Redesigning a minibinder against PTS transporter subunit EIIA

The target was PTS transporter subunit EIIA from Alphaproteobacteria.

Target sequence: MLPEAVRRASCADKPAILAELAQVFSNAYAFEEETVHDALTERETLGSTGFGRGVAMPHARLDCVDQPVATLIHLDRDVDFDAADGIPVRLVLGLVSPTDSGVQHLHALAEMSRLTRDERVLHQLFEAQSEEELYTIIANSGLRDAA

Starting binder: QRFIYYDEEKDVTIEMYEDGNRVLVDVEYEGRRYRIYIYLYYNDDGNISRVKVYLYDEDGNLLKEFDYKVKGISKYDEKLYFELVLDVLALL

Computed backbone of the complex, before any changes:
Amino acid sequence: MLPEAVRRASCADKPAILAELAQVFSNAYAFEEETVHDALTERETLGSTGFGRGVAMPHARLDCVDQPVATLIHLDRDVDFDAADGIPVRLVLGLVSPTDSGVQHLHALAEMSRLTRDERVLHQLFEAQSEEELYTIIANSGLRDAA
Amino acid sequence: QRFIYYDEEKDVTIEMYEDGNRVLVDVEYEGRRYRIYIYLYYNDDGNISRVKVYLYDEDGNLLKEFDYKVKGISKYDEKLYFELVLDVLALL
């Protein structure tokens, strides 16, 4: 995960979160913003990627992606994401993976899921007060090598 | 209809087949076997409004259950089923 892929943001609702994710992916990894936004939005129509505990994990597979890449957004307030447990989200972990490798996608998403179940790491992320602090926590957690 | 996905690097085998209003999925992943059921529910407009997913181990124990509200989808296809299966396995 590149440092530019770790951001703090203000988003009013779920559509704003998906738009912010697409913008951060585009800026950090040089993808076409509209392509990322459409893919993330399309995946969301299959059911919310808010799997619980204040975290959303929006994800999609794209043809223009050679390896899984991730983005972290720390929100300045709780936002409703239609999460499975009904809890609004404050942390967003985005993932974009190659279309031609379901296994790479599965492993990357599983690593993200495992990280969100690590109570210590999740607590540190929720309490972080800067993008530099967020990045340091991710770098020390073992998620930093998304390649 | 029957769909097969296989990846030798990680010993993943996914077989899916449609059975009426549901999809049956047999999975071998990381040396373990799972059964997934995907049920589709329709609203009065004929669009899919709800999807329920059940994940069992090979002994018949329910490991995970998902209840998704969906919008704007008239039909799932093999590609979309695979996305749900990948999510379910990743959340193990």
């Amino acid at each position: 995960m590149l440092p530019e892929a770790v951001r703090r943001a203000s988003c009013a609702d779920k559509p704003a979160i998906l738009a912010e994710l697409a913008q951060v992916f585009s800026n950090a990894y040089a993808f076409e913003e509209e392509t990322v936004h459409d893919a993330l939005t399309e995946r969301e129509t299959l059911g919310s990627t808010g799997f619980g505990r204040g975290v959303a994990m929006p994800h999609a597979r794209l043809d223009c992606v050679d390896q899984p890449v991730a983005t972290l957004i720390h929100l300045d307030r709780d936002v409703d994401f239609d999460a499975a447990d009904g809890i609004p989200v404050r942390l967003v972990l985005g993932l974009v993976s190659p279309t031609d490798s379901g296994v790479q996608h599965l492993h990357a998403l599983a690593e993200m899921s495992r990280l969100t179940r690590d109570e210590r790491v999740l607590h540190q992320l929720f309490e972080a007060q800067s993008e530099e602090e967020l990045y340091t926590i991710i770098a020390n957690s073992g998620l930093r090598d998304a390649a | 209809q029957r769909f097969i996905y296989y990846d030798e690097e990680k010993d993943v085998t996914i077989e899916m087949y449609e059975d009426g209003n549901r999809v049956l999925v047999d999975v071998e992943y990381e040396g373990r076997r799972y059964r997934i059921y995907i049920y589709l529910y329709y609203n009065d407009d004929g669009n899919i409004s709800r999807v329920k997913v059940y994940l069992y181990d090979e002994d018949g124990n329910l490991l995970k259950e998902f209840d998704y509200k969906v919008k704007g989808i008239s039909k799932y296809d093999e590609k979309l089923y695979f996305e749900l299966v990948l999510d379910v396995l990743a959340l193990l």

All structures and binding outcomes here were predicted by computer, and none was measured in an assay.

With I73M, E83D and A90Y in the binder, predicted binding weakened sharply. Binder Ile73 had rested against target Thr45 and Leu46, whereas Met73 found no lasting partner. Asp83 kept the salt bridge to target Arg61. In the binder's helix, small Ala90 had fitted against target Leu109 and Ala110, but Tyr90 lay against target His59 and Leu109. The binder shifted, and its Tyr5 lost hydrogen bonds to the target backbone. Tyrosine's bulk may have forced the move, though no swap was tested alone. The starting design remained the template, the best design so far and the parent of the next mutant.

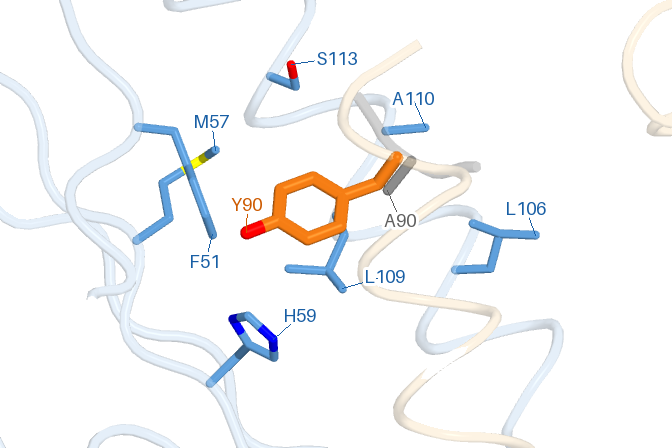
A90Y near target His59, Leu109 and Ala110, with the old side chain gray, the new one orange and target residues blue. Throughout, dashed lines are the polar contacts of just the one model drawn; the text counts only contacts that most of the models share.

The F66L mutant was scored next, and the predicted effect was beneficial. Phe66, on the binder's sixth strand, had made no stable contact, while Leu66 reached target Phe51. Nearby, binder Tyr68 gained a hydrogen bond to target Arg43 and contact with target Leu46 and Phe51. The smaller leucine probably let this strand settle against the hydrophobic patch. F66L was carried forward.

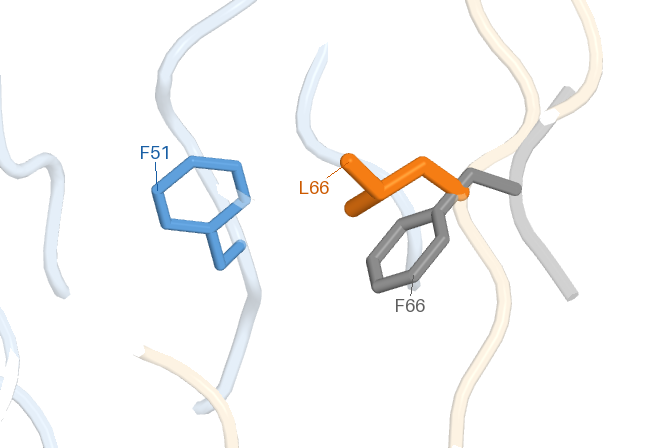
F66L beside target Phe51.

For the mutant combining Y6R, E8H and K69M, modelled binding was stronger than the template's. Binder positions 6 and 8 stayed off the target, and position 69 still only grazed target Gly47. The gain in contact came at binder Glu9, which hydrogen-bonded to target Ser101 and leaned on target Val103. Swaps along the first strand may have repositioned it. All three joined the template.

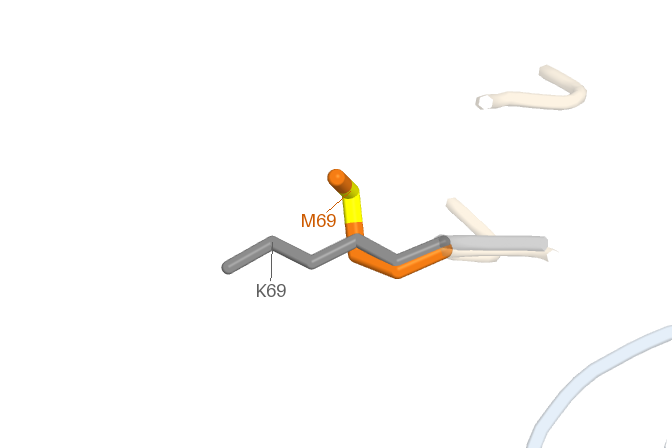
K69M, with no target residue near enough to draw.

The calculation for L89A, L91F and L92Q gave much weaker binding. Binder Leu89 had met target Leu106, binder Leu91 had touched target Phe51 and made a backbone hydrogen bond to target Arg117, and binder Leu92 had brushed that arginine. The mutant could not be placed reliably, so its contacts were unknown. Reshaping the helix's hydrophobic end plausibly spoiled the fit, and the swaps were dropped.

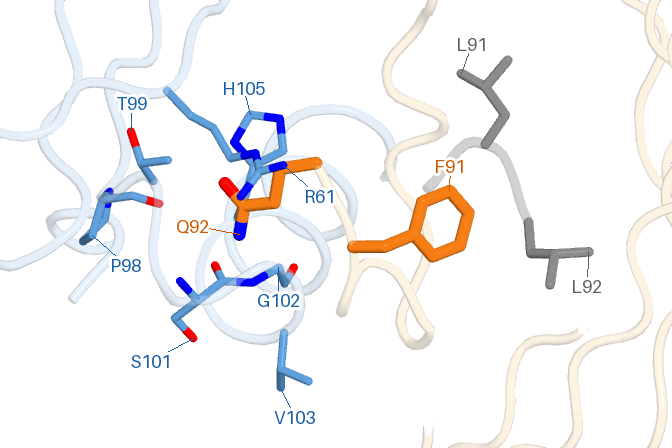
L91F and L92Q overlaid on the template's pose, near target Arg61, Ser101, Val103 and His105.

Against the template, the I73M, A90I and L92S mutant was predicted to be a far weaker binder. Met73 lost the contact with target Leu46. Ile90 still met target Leu109 and Ala110 and added a backbone hydrogen bond to target Arg117, which binder position 92 continued to skim. Binder Glu9 lost its hold on target Ser101 and Val103, and new contacts from binder Asp7, Lys10 and Glu83 apparently did not compensate. The template stood.

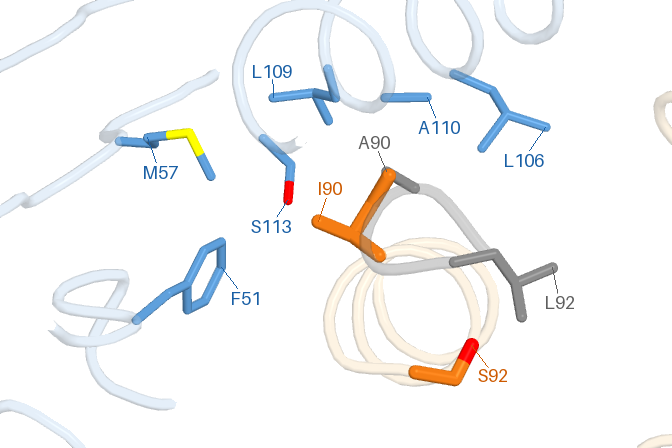
A90I and L92S with target Leu106, Leu109, Ala110 and Ser113.

With V12L, predicted binding held about steady. On the binder's second strand, Leu12 kept valine's contact with target Val103 and extended to target Leu106, while binder Glu9 picked up contact with target Gly102. There seemed to be room for a longer hydrophobic side chain but little reward for it, and Val12 stayed.

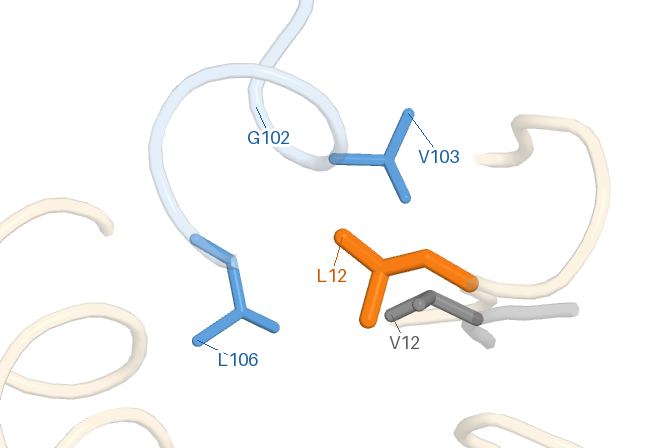
V12L beside target Gly102, Val103 and Leu106.

The computed verdict on M69K, G72A and E83D was detrimental. Restoring Lys69 removed a faint contact with target Gly47, and loop position 72 remained off the interface. Asp83 preserved the salt bridge to target Arg61, though its shorter reach may have been less favorable. Binder Tyr68 lost target Phe51 as binder Val70 gained target Leu46. None of the swaps was kept.

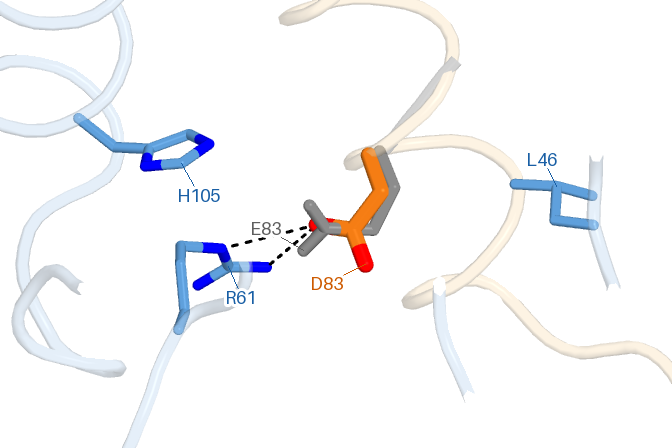
E83D with target Leu46, Arg61 and His105.

Next came E9K, Y68R and L91A, and this mutant's modelled binding was far weaker than the template's. Lys9 gave up glutamate's hydrogen bonds to target Ser101 and the backbone of target Gly102 and Val103. Arg68 put a positive charge beside target Arg43, where tyrosine had offered a hydrogen bond. Ala91 fell short of target Phe51, which binder positions 66 and 68 also lost. Any of these changes could have hurt, and all three swaps were discarded.

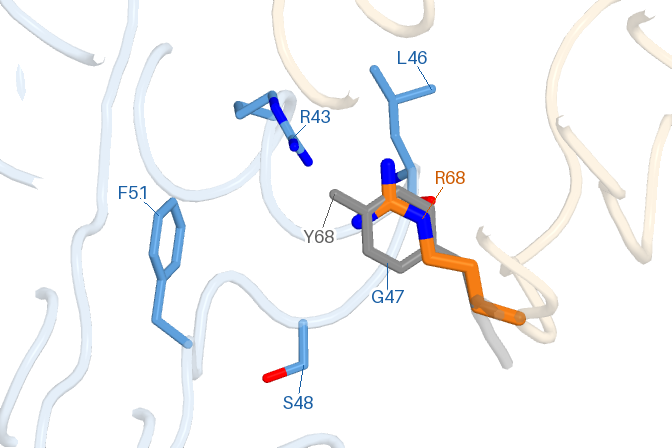
Y68R among target Arg43, Leu46, Gly47 and Phe51.

For K71L, L89F and A90Y, the computed result was much weaker binding, with no trustworthy placement on the target. Binder Lys71 had only grazed target Thr45, but binder Leu89 and Ala90 had sat against the target helix bearing Leu106, Leu109 and Ala110. Two aromatic rings may have been too bulky for that meeting of helices. The template was unchanged.

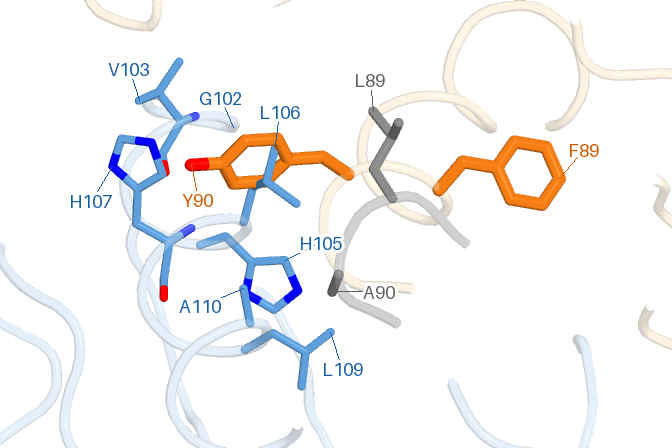
A90Y and L89F overlaid on the template's pose, near target Leu106, Leu109 and Ala110.

Compared with the template, the L66D, F82P and L89Q mutant was expected to bind far more weakly. Binder Leu66 and Leu89 had covered target Phe51 and Leu106, and binder Phe82 had lain against target Arg61 and Gly102. No dependable complex emerged, but polar side chains suit such greasy partners poorly, and proline may have disrupted the binder's helix. These swaps were set aside.

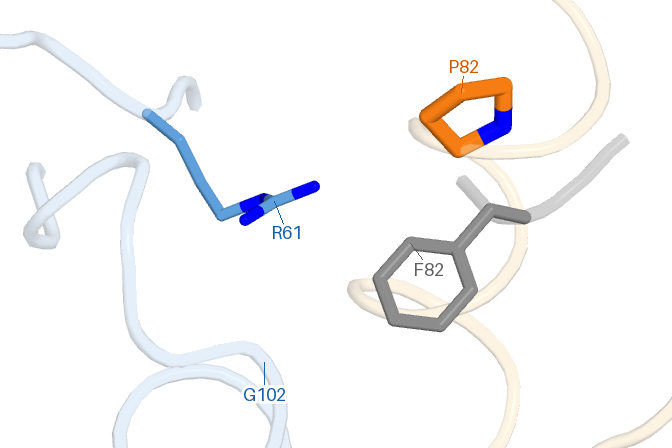
F82P overlaid on the template's pose, beside target Arg61 and Gly102.

With V12M, L80V and L89T, predicted binding fell steeply, again leaving the binder's position uncertain. The original side chains had touched target Val103, Leu46 and Leu106, respectively. Valine and threonine are shorter than leucine and branch near the backbone, so they may have cost both reach and helix stability. The template was retained.

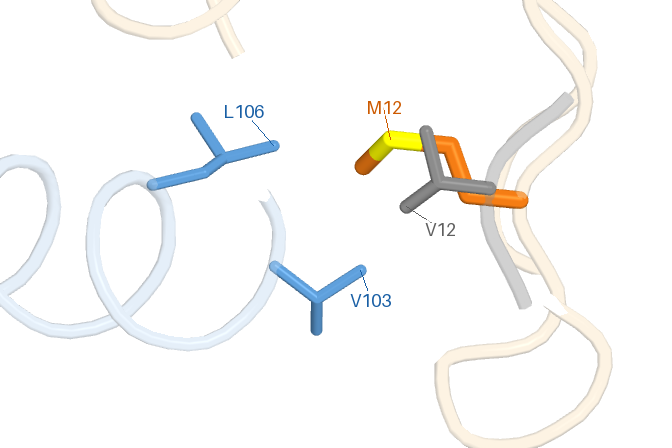
V12M overlaid on the template's pose, beside target Val103 and Leu106.

When F3L, Y76M and V88A were scored together, the prediction was favorable. Only loop position 76 touched the target, with methionine taking over tyrosine's contact with target Leu46. Binder Val70 gained that same leucine, while binder Leu66 lost target Phe51. The contacts did not clearly explain the improvement, which might have come from adjustments within the binder. This mutant became the template.

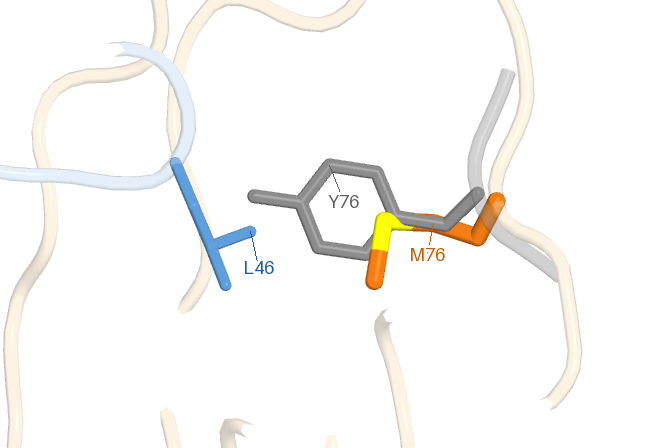
Y76M beside target Leu46.

The next mutant carried V70N, L86W and D87E, and its modelled binding was on par with the template's. Asn70 added a hydrogen bond to the backbone of target Leu46, Trp86 extended to target Leu106, and Glu87 kept aspartate's links to target Arg43 and His59. Binder Lys79 also formed a salt bridge with target Glu42. However, binder Tyr68 lost contacts with target Arg43, Gly47 and Phe51, perhaps cancelling the gains. The swaps were not adopted.

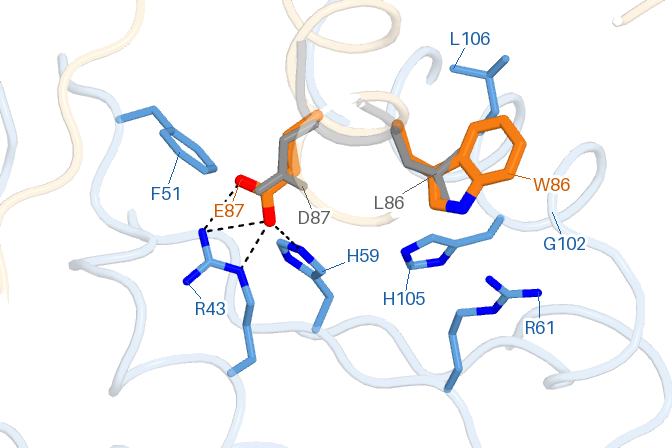
L86W and D87E with target Arg43, His59, His105 and Leu106.

The calculation for D7E, L80Q and Y81F gave tighter binding. Binder positions 7 and 81 had no lasting target contact before or after. In the helix, Gln80 settled against target Leu46, which leucine had only brushed, possibly because glutamine reaches farther. Yet binder Tyr68 and Val70 lost contact with that residue, and Tyr68 lost its hydrogen bond to target Arg43, so the contacts explained the result only partly. All three swaps were carried forward.

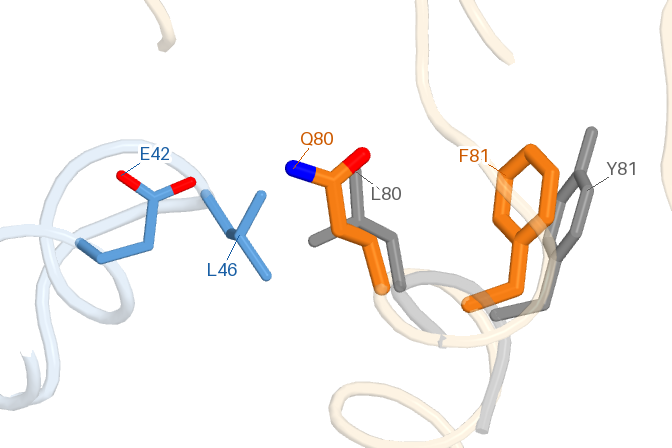
L80Q and Y81F near target Glu42 and Leu46.

Relative to the template, the Y29H, Y68M and L92I mutant was predicted to be much the weaker binder. Tyr29, on the binder's third strand, had covered target Leu106 and His107. Binder Tyr68 had met target Gly47 and Phe51, and the backbone of binder Leu92 had hydrogen-bonded to target Arg117. None of the replacements held a contact. The binder shifted, and although its Tyr5 and Glu7 gained hydrogen bonds, its Glu9 lost those to the target backbone. Removing both tyrosines may have loosened the fit. The template stayed.

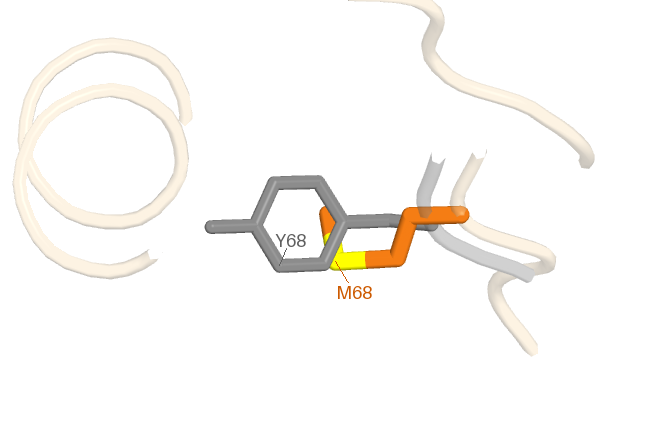
Y68M with the template overlaid on the mutant's pose and no target residue near enough to draw.

With Y68N, predicted binding was essentially unchanged. Asn68 gave up target Phe51 but stayed against target Gly47 and hydrogen-bonded to the backbone of target Leu46. A polar contact apparently made up for the missing ring. Tyr68 was kept.

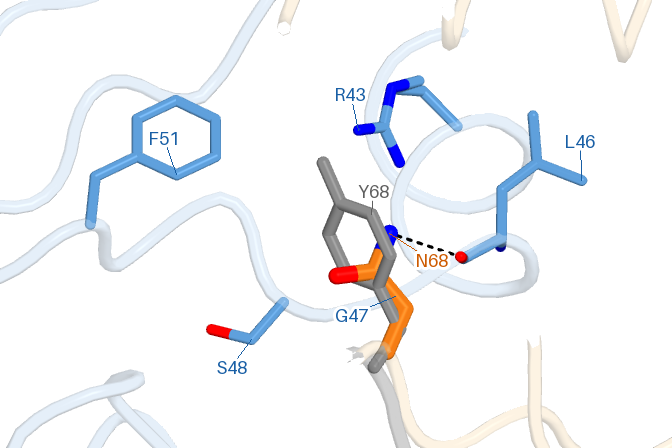
Y68N among target Arg43, Leu46, Gly47 and Phe51.

The best design overall carried F3L, Y6R, D7E, E8H, F66L, K69M, Y76M, L80Q, Y81F and V88A. It was predicted to bind far better than the start, with a confidently modelled interface.

Final binder: QRLIYREHEKDVTIEMYEDGNRVLVDVEYEGRRYRIYIYLYYNDDGNISRVKVYLYDEDGNLLKELDYMVKGISKMDEKQFFELVLDALALL

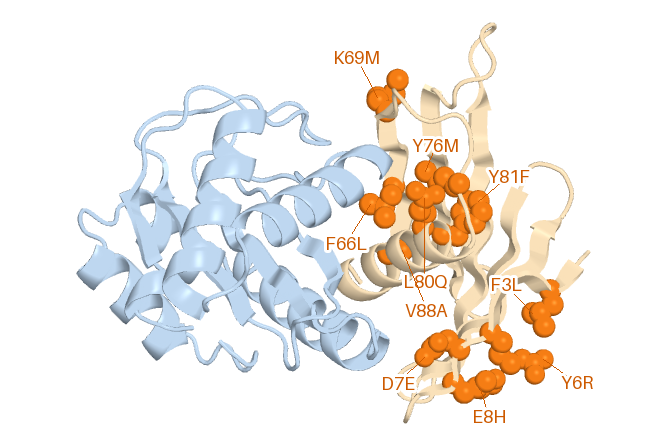
The whole final complex, with the target pale blue, the binder pale orange and side chains that differ from the start as orange spheres.

The predictions favored a binder helix offering acidic side chains to the target's basic patch and hydrophobic ones beside it. Binder Glu83 paired with target Arg61, and binder Asp87 with target Arg43 and His59. Binder Leu89, Ala90 and Leu91 covered target Leu106, Leu109, Ala110 and Phe51, supported by binder Phe82 and Leu86. On one flank, the favored design had Glu9 hydrogen-bonding around target Ser101, with binder Val12 and Tyr29 against the adjoining target helix. On the other, binder Met76, Gln80 and Leu84 gathered around target Leu46, and binder position 68 accepted tyrosine or asparagine.

The predictions disfavored mutants that replaced binder Leu89 or Ile73, enlarged Ala90, shortened Glu83, put proline in the helix, or placed positive charge at binder positions 9 and 68. Those swaps always came with others, so each warning remained an inference. Extra contacts alone did not ensure better predicted binding, and every improving mutant left the helix's Glu83, Asp87, Leu89, Ala90 and Leu91 intact.